The target is a nucleotidyltransferase domain-containing protein from Leisingera.

Target sequence: MQLPQINLSHDSYRSSLYFGGRETRMTRFEVLQEQRRQLHLKAAKAAWQTIHSELARKGIAHELFGSLAKGDFREHSDIDLMILGKLSCGERAMVRRFAEDTASNAQVKLDLHFAEDLTERTLSALLEH

Starting antibody Fv: VH: QVQLQESGPGLVKPSETLSLTCTVSGFPVKNMNGHWVRQAPGKGLEWLGVIYFGGPRQYNTPFTSRLTISVDTSKNQFSLKLSSVTAADTAVYYCARSVLGIFVHWGQGTLVTVSS VL: EIVLTQSPDFQSVTPKEKVTITCRASQSVSKYLHWYQQKPDQSPKLLIKHATSLFSGIPSRFSGSGSGTDFTLTINSLEAEDAATYYCQQSYRPPFTFGQGTKLEIK

Structure prediction before any mutation:
């Protein structure tokens, strides 16, 4: 590349890429990484919506929980799901199988918990957060 | 530390759309379950619906055709739209944050009157 | 839908007395029953979670008991500031529901 021949008044032959109405300067590799991250987030949202629809249909109370669970759960999960209420052993097995299969098919990480298993100390910590 | 604050018009005409916004401070809205609960004058509390972390929504059955809950993560807000309102929709509207189905933080509430 | 029925609807009580409020669920909600206090022109405030567990900052004169379908909120040695409406709420199954409320006044 012959930079002096390209920039006679200022060195502005660098390119800038703009995303989402924000003015940012990103390399090609950073653009590709952001695109992959967005596709993964879209897959995670779709998997969550599938799990949510089935749990709602069955009348099973549930809740996403994010950073509140980091001390007691995996921090790098795409879906952090808490099942509320009391379930029979058979119901727990069906919920776990469906939720884990849905997440696996979408290639997203699921962290699944049942609130009835939590200690009072853990419950209190979650409520204080 | 965590605070919720409702805002929006206090008067809405019948058949129009009631629109409210809950502004959250001290906690990222993207990491919480946001609820709307209302209370008609002199009456009890009525759960309207929730927007879950990650975007899914669930609405109380009578409201499934009229209610929309949305989120704006850039403003740290979530919102309520209730279409085709009547006088029966006159109430104090609360936004609330839940943990494990427990309403731990509430906004101060805003009265919305549906009147001609 | 799980219906929560509170009793009484209204109670006028002398200070320092013990007050009992009940909540009956139309079906079992296990321990997933919570109590709130709402003073006039204020938002609800969480008192008791999971039937029996006192929330942070709530005075020890408040206590809860029960499981399944029958629940009780107790206020030992009533204070003037306890004049409010009290609600139970279940988190066992959507739609989340509240009792109709119990209004408590001080004589």
């Amino acid at each position: 590349m012959q930079l002096p021949q390209i920039n006679l008044s200022h060195d502005s032959y660098r390119s800038s890429l703009y995303f989402g109405g924000r003015e940012t300067r990103m390399t090609r590799f950073e653009v590709l990484q952001e695109q992959r991250r967005q596709l993964h987030l879209k897959a995670a949202k779709a998997a969550w919506q599938t799990i949510h629809s089935e749990l709602a249909r069955k009348g099973i109370a549930h809740e996403l929980f994010g950073s509140l669970a980091k001390g007691d759960f995996r921090e790098h999960s795409d879906i952090d799901l808490m099942i509320l209420g009391k379930l029979s052993c058979g119901e727990r097995a069906m919920v776990r199988r469906f939720a884990e299969d849905t997440a696996s098919n979408a290639q997203v990480k699921l962290d699944l918990h049942f609130a009835e298993d939590l200690t009072e100390r853990t419950l209190s910590a979650l409520l204080e957060h | 530390q965590v605070q919720l604050q409702e805002s929006g018009p206090g008067l809405v005409k019948p058949s129009e759309t009631l629109s409210l916004t809950c502004t959250v401070s001290g906690f990222p809205v993207k990491n919480m379950n946001g609820h709307w609960v209302r209370q008609a004058p002199g009456k009890g509390l009525e759960w309207l619906g929730v927007i879950y972390f990650g975007g899914p929504r669930q609405y109380n059955t009578p409201f499934t055709s009229r209610l929309t809950i949305s989120v704006d993560t850039s403003k740290n807000q979530f919102s309520l739209k209730l279409s085709s309102v009547t006088a029966a929709d006159t109430a104090v509207y609360y936004c609330a944050r839940s943990v494990l189905g427990i309403f731990v933080h509430w906004g101060q509430g805003t009265l919305v009157t549906v009147s001609s | 839908e799980i219906v929560l029925t509170q009793s009484p609807d209204f109670q006028s009580v002398t200070p320092k007395e013990k007050v009992t409020i009940t909540c009956r669920a139309s079906q079992s909600v296990s321990k997933y029953l919570h109590w709130y206090q709402q003073k006039p022109d204020q938002s609800p405030k969480l008192l008791i979670k999971h039937a029996t567990s006192l929330f942070s900052g709530i005075p020890s004169r408040f206590s809860g008991s029960g499981s399944g379908t029958d629940f009780t909120l107790t206020i030992n040695s009533l204070e003037a500031e306890d004049a409010a409406t009290y609600y139970c709420q279940q988190s066992y199954r959507p739609p989340f529901t509240f009792g109709q409320g119990t209004k408590l006044e001080i004589k």

All structures are computed rather than measured, and every statement about binding is a prediction drawn from a modelled interface.

Step 1 makes VH Gln58Leu in CDR-H2 (numbering is sequential along each chain) and is predicted to be deleterious relative to the starting design, which remains the baseline. The glutamine only grazes target His52 and Ala56. The leucine variant cannot be placed reliably on the target, so its contacts offer no explanation.

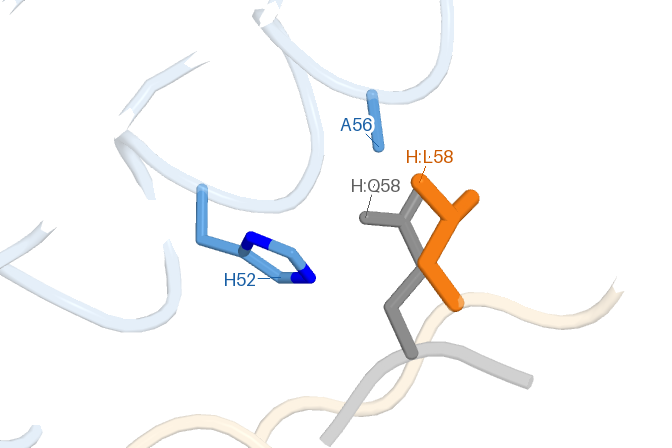
VH Gln58Leu, with the old side chain in gray, the new one in orange, and target His52 and Ala56 in blue. Only one of the repeated predictions is pictured each time, with dashes for its possible hydrogen bonds; the description keeps to bonds found in a majority of the models.

Step 2 introduces VL Pro94Leu in CDR-L3, and the modelled interaction gets stronger. Proline rests against target Ala61, whereas leucine spans Gly59, Ile60 and Ala61 of that target loop and forms a main-chain hydrogen bond with Gly59. Leucine has a longer reach and the backbone NH that proline lacks, and either may contribute. The mutation joins the baseline.

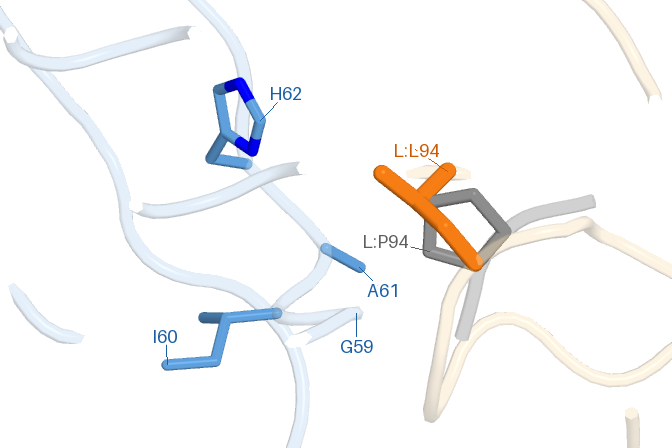
VL Pro94Leu beside target Gly59, Ile60, Ala61 and His62.

Step 3, VL Ser53Glu in CDR-L2, is predicted to be strongly deleterious. Serine hydrogen-bonds to target Glu120, and no dependable arrangement emerges for the glutamate variant. A plausible cause is that a small donor gives way to a carboxylate facing another negative charge. Serine stays.

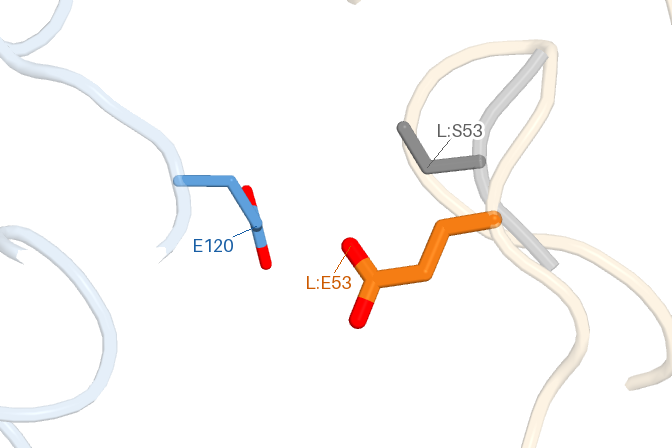
VL Ser53Glu and target Glu120.

In step 4, VH Arg97Lys in CDR-H3 is predicted to be neutral. Arginine donates a hydrogen bond to the backbone of target His129. Lysine makes no persistent contact with the target, and VL Leu94 also loses touch with target Ile60. Neither contact appears essential here, and the baseline keeps arginine.

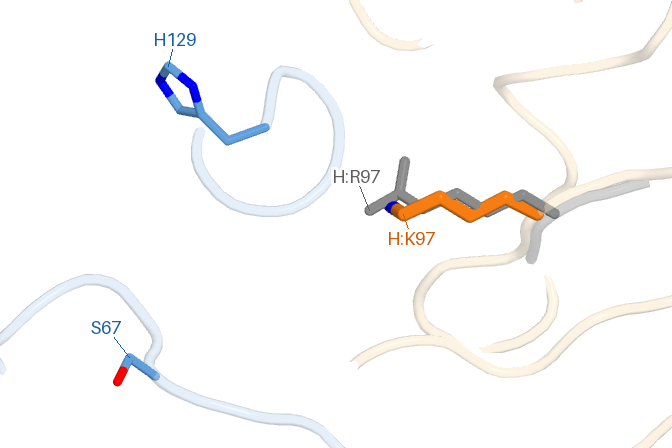
VH Arg97Lys shown with target Ser67 and His129.

With VH Gln58Ser, step 5 leaves the modelled interaction essentially unchanged. Like glutamine, serine only brushes target His52 and Ala56, so shortening this polar side chain seems to forfeit little. The mutation is not carried forward.

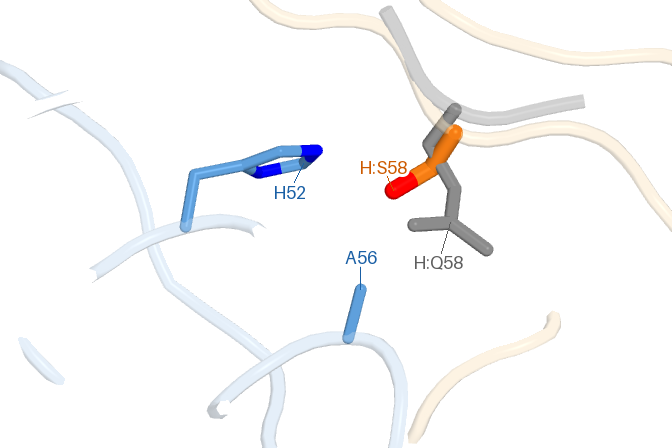
VH Gln58Ser near target His52 and Ala56.

The step 6 variant, VH Arg97Tyr, is expected to be a weaker binder and is set aside. Its placement is too uncertain to show what becomes of the bond to target His129. Since lysine gives up that bond at no evident cost, the penalty more likely reflects the missing positive charge or a rigid ring at the base of CDR-H3.

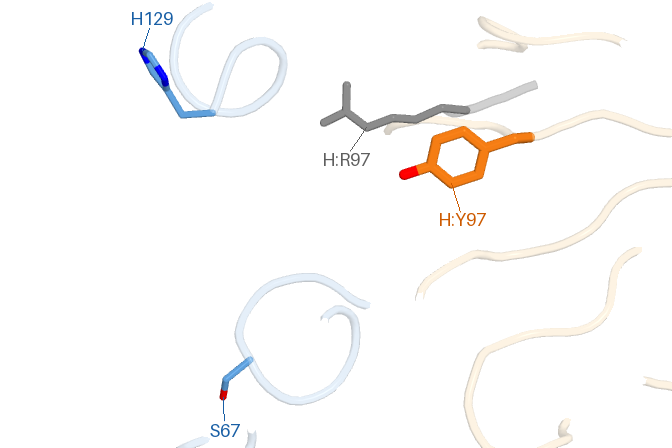
VH Arg97Tyr shown with target Ser67 and His129.

Step 7 makes VH Phe53Pro in CDR-H2, which is predicted to be beneficial. Both residues hydrogen-bond through their backbone to target Trp48 and lie against target Leu64, so the contacts do not account for the gain. Proline may help by restricting the loop to a suitable shape. It enters the baseline alongside VL Leu94.

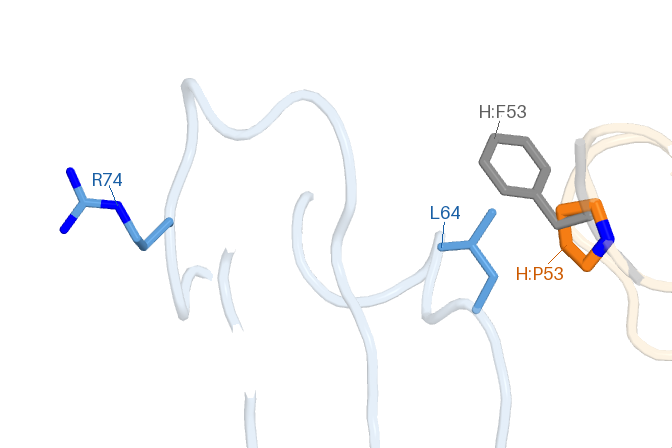
VH Phe53Pro with target Leu64 and Arg74.

On introducing VH Asn33Arg into CDR-H1 at step 8, the modelled interaction gets much weaker. Asparagine sits against Glu63, on a target strand. Arginine keeps that contact and adds a salt bridge, but the hydrogen bond from VH Ser98 to the same glutamate disappears. The long side chain probably disturbs a close-fitting polar arrangement by more than charge pairing can repay. Asparagine is retained.

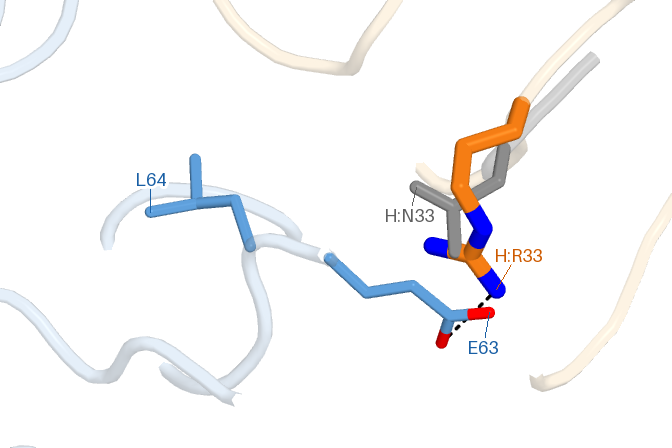
VH Asn33Arg next to target Glu63 and Leu64.

Step 9 tests VH Asn33Phe, and this variant is expected to be a far weaker binder. The ring contacts target Leu64 as well as Glu63, but VH Ser98 again loses its bond to target Glu63, and VH Pro56 parts from target Gln49. Arginine and phenylalanine differ in chemistry yet are both large, which suggests that bulk is the shared problem. The baseline is unchanged.

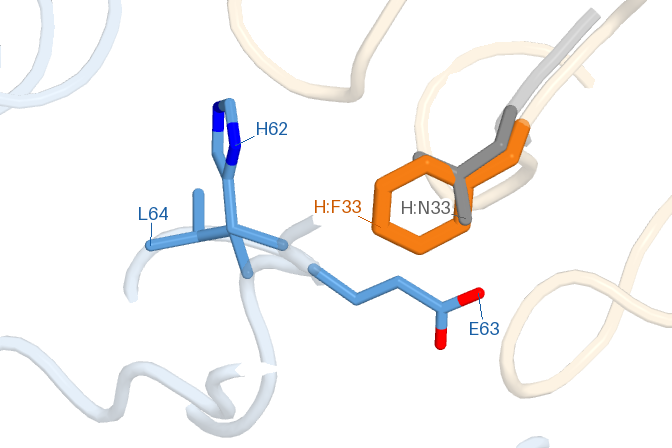
VH Asn33Phe next to target His62, Glu63 and Leu64.

VH Pro56Ala in CDR-H2, step 10, is predicted to be deleterious. Proline covers Trp48, Gln49 and His52 on a target helix, while alanine reaches only Trp48 and His52. Farther away, VL Lys49 loses its hydrogen bond and packing with target Ser124, and VL Ser53 its bond to target Glu120. The proline ring may supply both contact surface and a rigidity that helps seat the whole Fv. It stays in place.

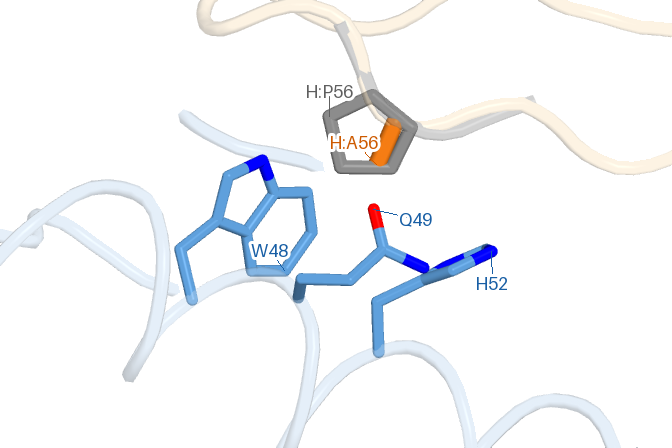
VH Pro56Ala against target Trp48, Gln49 and His52.

At step 11, VL Ser56Ala in CDR-L2 makes no appreciable difference to predicted binding. Serine has only a glancing contact with target Glu128, and alanine has no consistent one. The hydroxyl seems to contribute little, and the mutation is not adopted.

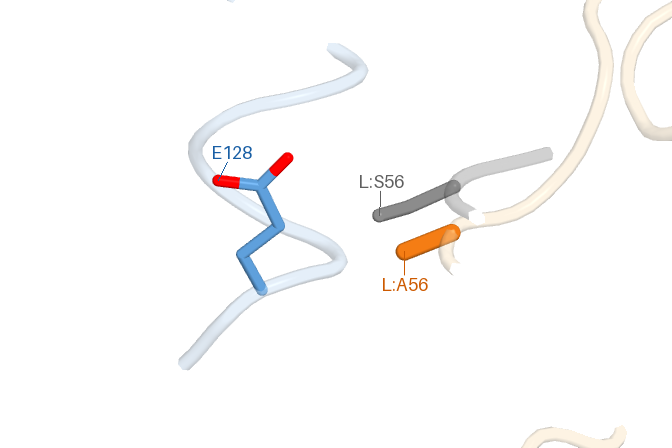
VL Ser56Ala and target Glu128.

Step 12 introduces VH Gln58Tyr, giving what is expected to be a stronger binder. Where glutamine skims target His52 and Ala56, tyrosine settles onto Ala56. Elsewhere, VH Asn31 gains packing and a backbone hydrogen bond with target Ser67, and VL Arg93 bonds to the backbone of target Lys58, although VL Leu94 loses its contact with target Ile60. Given the predictions for leucine and serine on earlier baselines, the benefit may come from the reach and flat face of the ring more than from hydrophobicity alone. Tyrosine is carried forward.

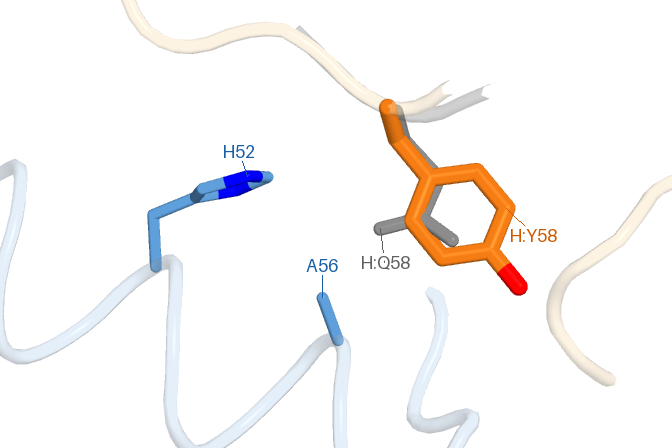
VH Gln58Tyr near target His52 and Ala56.

Step 13, VH Arg57Thr in CDR-H2, is predicted to be neutral. The hydrogen bond to target His52 comes from the binder's main chain and survives the exchange, which probably explains the tolerance. VH Asn31 loses its contacts with target Ser67 without evident cost. Arginine remains in the baseline.

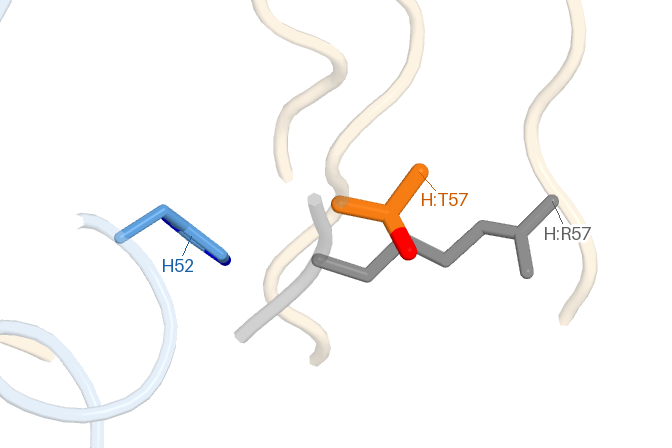
VH Arg57Thr and target His52.

After the framework mutation VL Lys49Leu in step 14, the modelled interaction is about as strong as before. Leucine keeps the contact with target Leu127 but cannot reproduce lysine's hydrogen bond to target Ser124. Nonpolar contacts along this helix also shift: VH Val99 gains target Leu126, VH Leu100 loses target Leu123 and Leu127, and VH Ile102 loses target Leu127. These changes may offset one another, and lysine is kept.

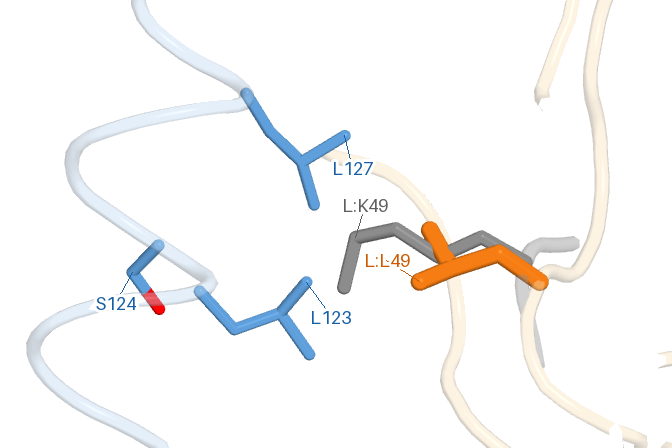
VL Lys49Leu alongside target Leu123, Ser124 and Leu127.

In step 15, VL Tyr92Asn in CDR-L3 is predicted to be beneficial. Tyrosine lies on target Gly85 and Lys86 and hydrogen-bonds to the Lys86 backbone; asparagine keeps only the bond. Meanwhile, VL Tyr32 and VL Arg93 gain hydrogen bonds to the backbones of target Glu116 and Gly59, respectively, and VL Ser53 packs against target Glu120. Contacts are lost between VH Asn31 and target Ser67, and between VH Pro53 and target Leu64. The smaller residue may let neighboring VL loops fit more closely. The baseline takes on this mutation.

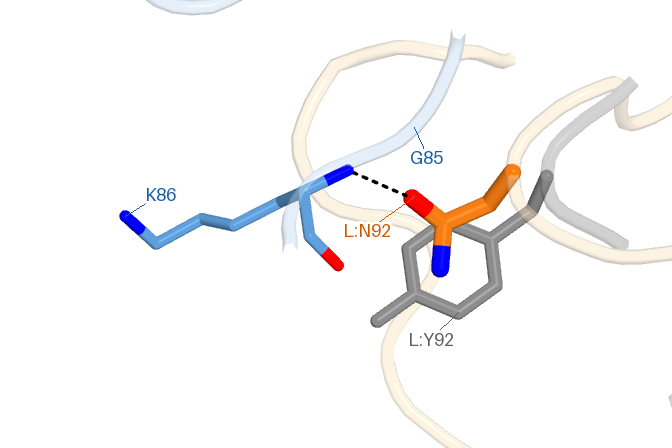
VL Tyr92Asn beside target Gly85 and Lys86.

Step 16 makes VL Arg93Trp in CDR-L3, and the variant is expected to bind about as well as the baseline. Arginine bonds to the backbones of target Lys58 and Gly59 and forms a salt bridge with target Glu91. Tryptophan instead leans on target Leu87, while VL Asn92 gains contact with target Gly85. New packing appears to compensate for the lost polar contacts. The mutation is not retained.

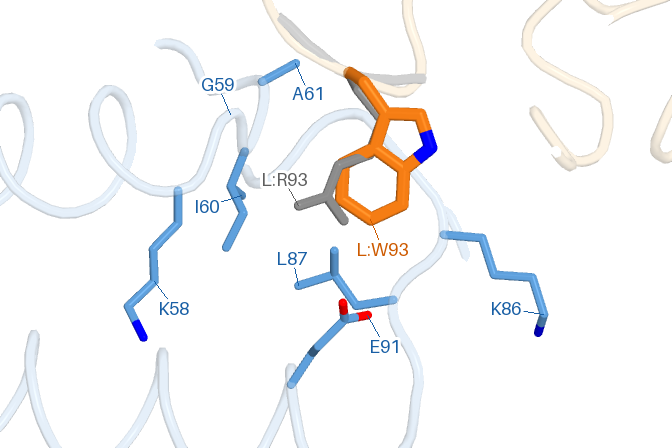
VL Arg93Trp among target Lys58, Gly59, Lys86, Leu87 and Glu91.

The best design in the series is the step 15 variant, which carries VH Phe53Pro, VH Gln58Tyr, VL Tyr92Asn and VL Pro94Leu. It is expected to be a much stronger binder than the start, and its interface is modelled with confidence.

Final design: VH: QVQLQESGPGLVKPSETLSLTCTVSGFPVKNMNGHWVRQAPGKGLEWLGVIYPGGPRYYNTPFTSRLTISVDTSKNQFSLKLSSVTAADTAVYYCARSVLGIFVHWGQGTLVTVSS VL: EIVLTQSPDFQSVTPKEKVTITCRASQSVSKYLHWYQQKPDQSPKLLIKHATSLFSGIPSRFSGSGSGTDFTLTINSLEAEDAATYYCQQSNRLPFTFGQGTKLEIK

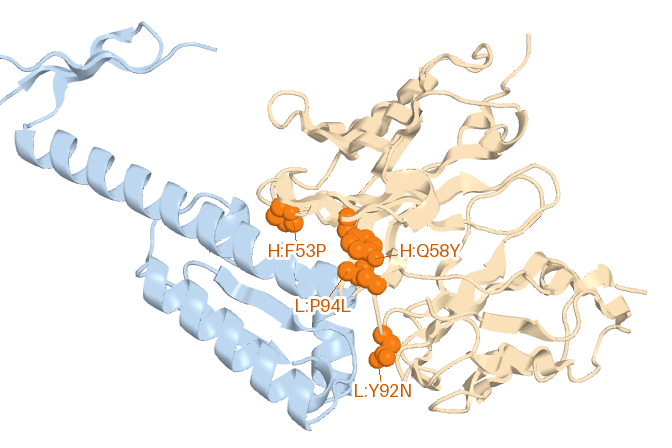
The whole final complex, with the target in pale blue, the binder in pale orange, and side chains that differ from the start as orange spheres.

The predictions favor a binder that surrounds target Glu63 with compact hydrogen-bonding groups: VH Asn33, VH Ser98 and the backbone of VH Leu100 and Gly101. Beside them, the aliphatic VH Val99, Leu100 and Ile102 cover a nonpolar patch of target Met82, Leu123, Leu126 and Leu127, although no step varies these positions. Along the target helix bearing Trp48 and His52, where VH Tyr52 lies, the preferred CDR-H2 has proline at VH 53 and 56 and tyrosine at VH 58. In VL, the models favor leucine at 94 against target Gly59 to Ala61, a small polar residue at 92 that bonds to the target Lys86 backbone, and donors or positive charges around target Glu120, supplied by VL Lys31, Lys49, His50 and Ser53.

The substitutions tried at VH 57 and at VL 49, 56 and 93 are predicted to matter little. The predictions weigh most heavily against bulky residues at VH 33, even one that adds a salt bridge, and against glutamate at VL 53. They also disfavor alanine at VH 56, leucine at VH 58, and tyrosine in place of a basic residue at VH 97.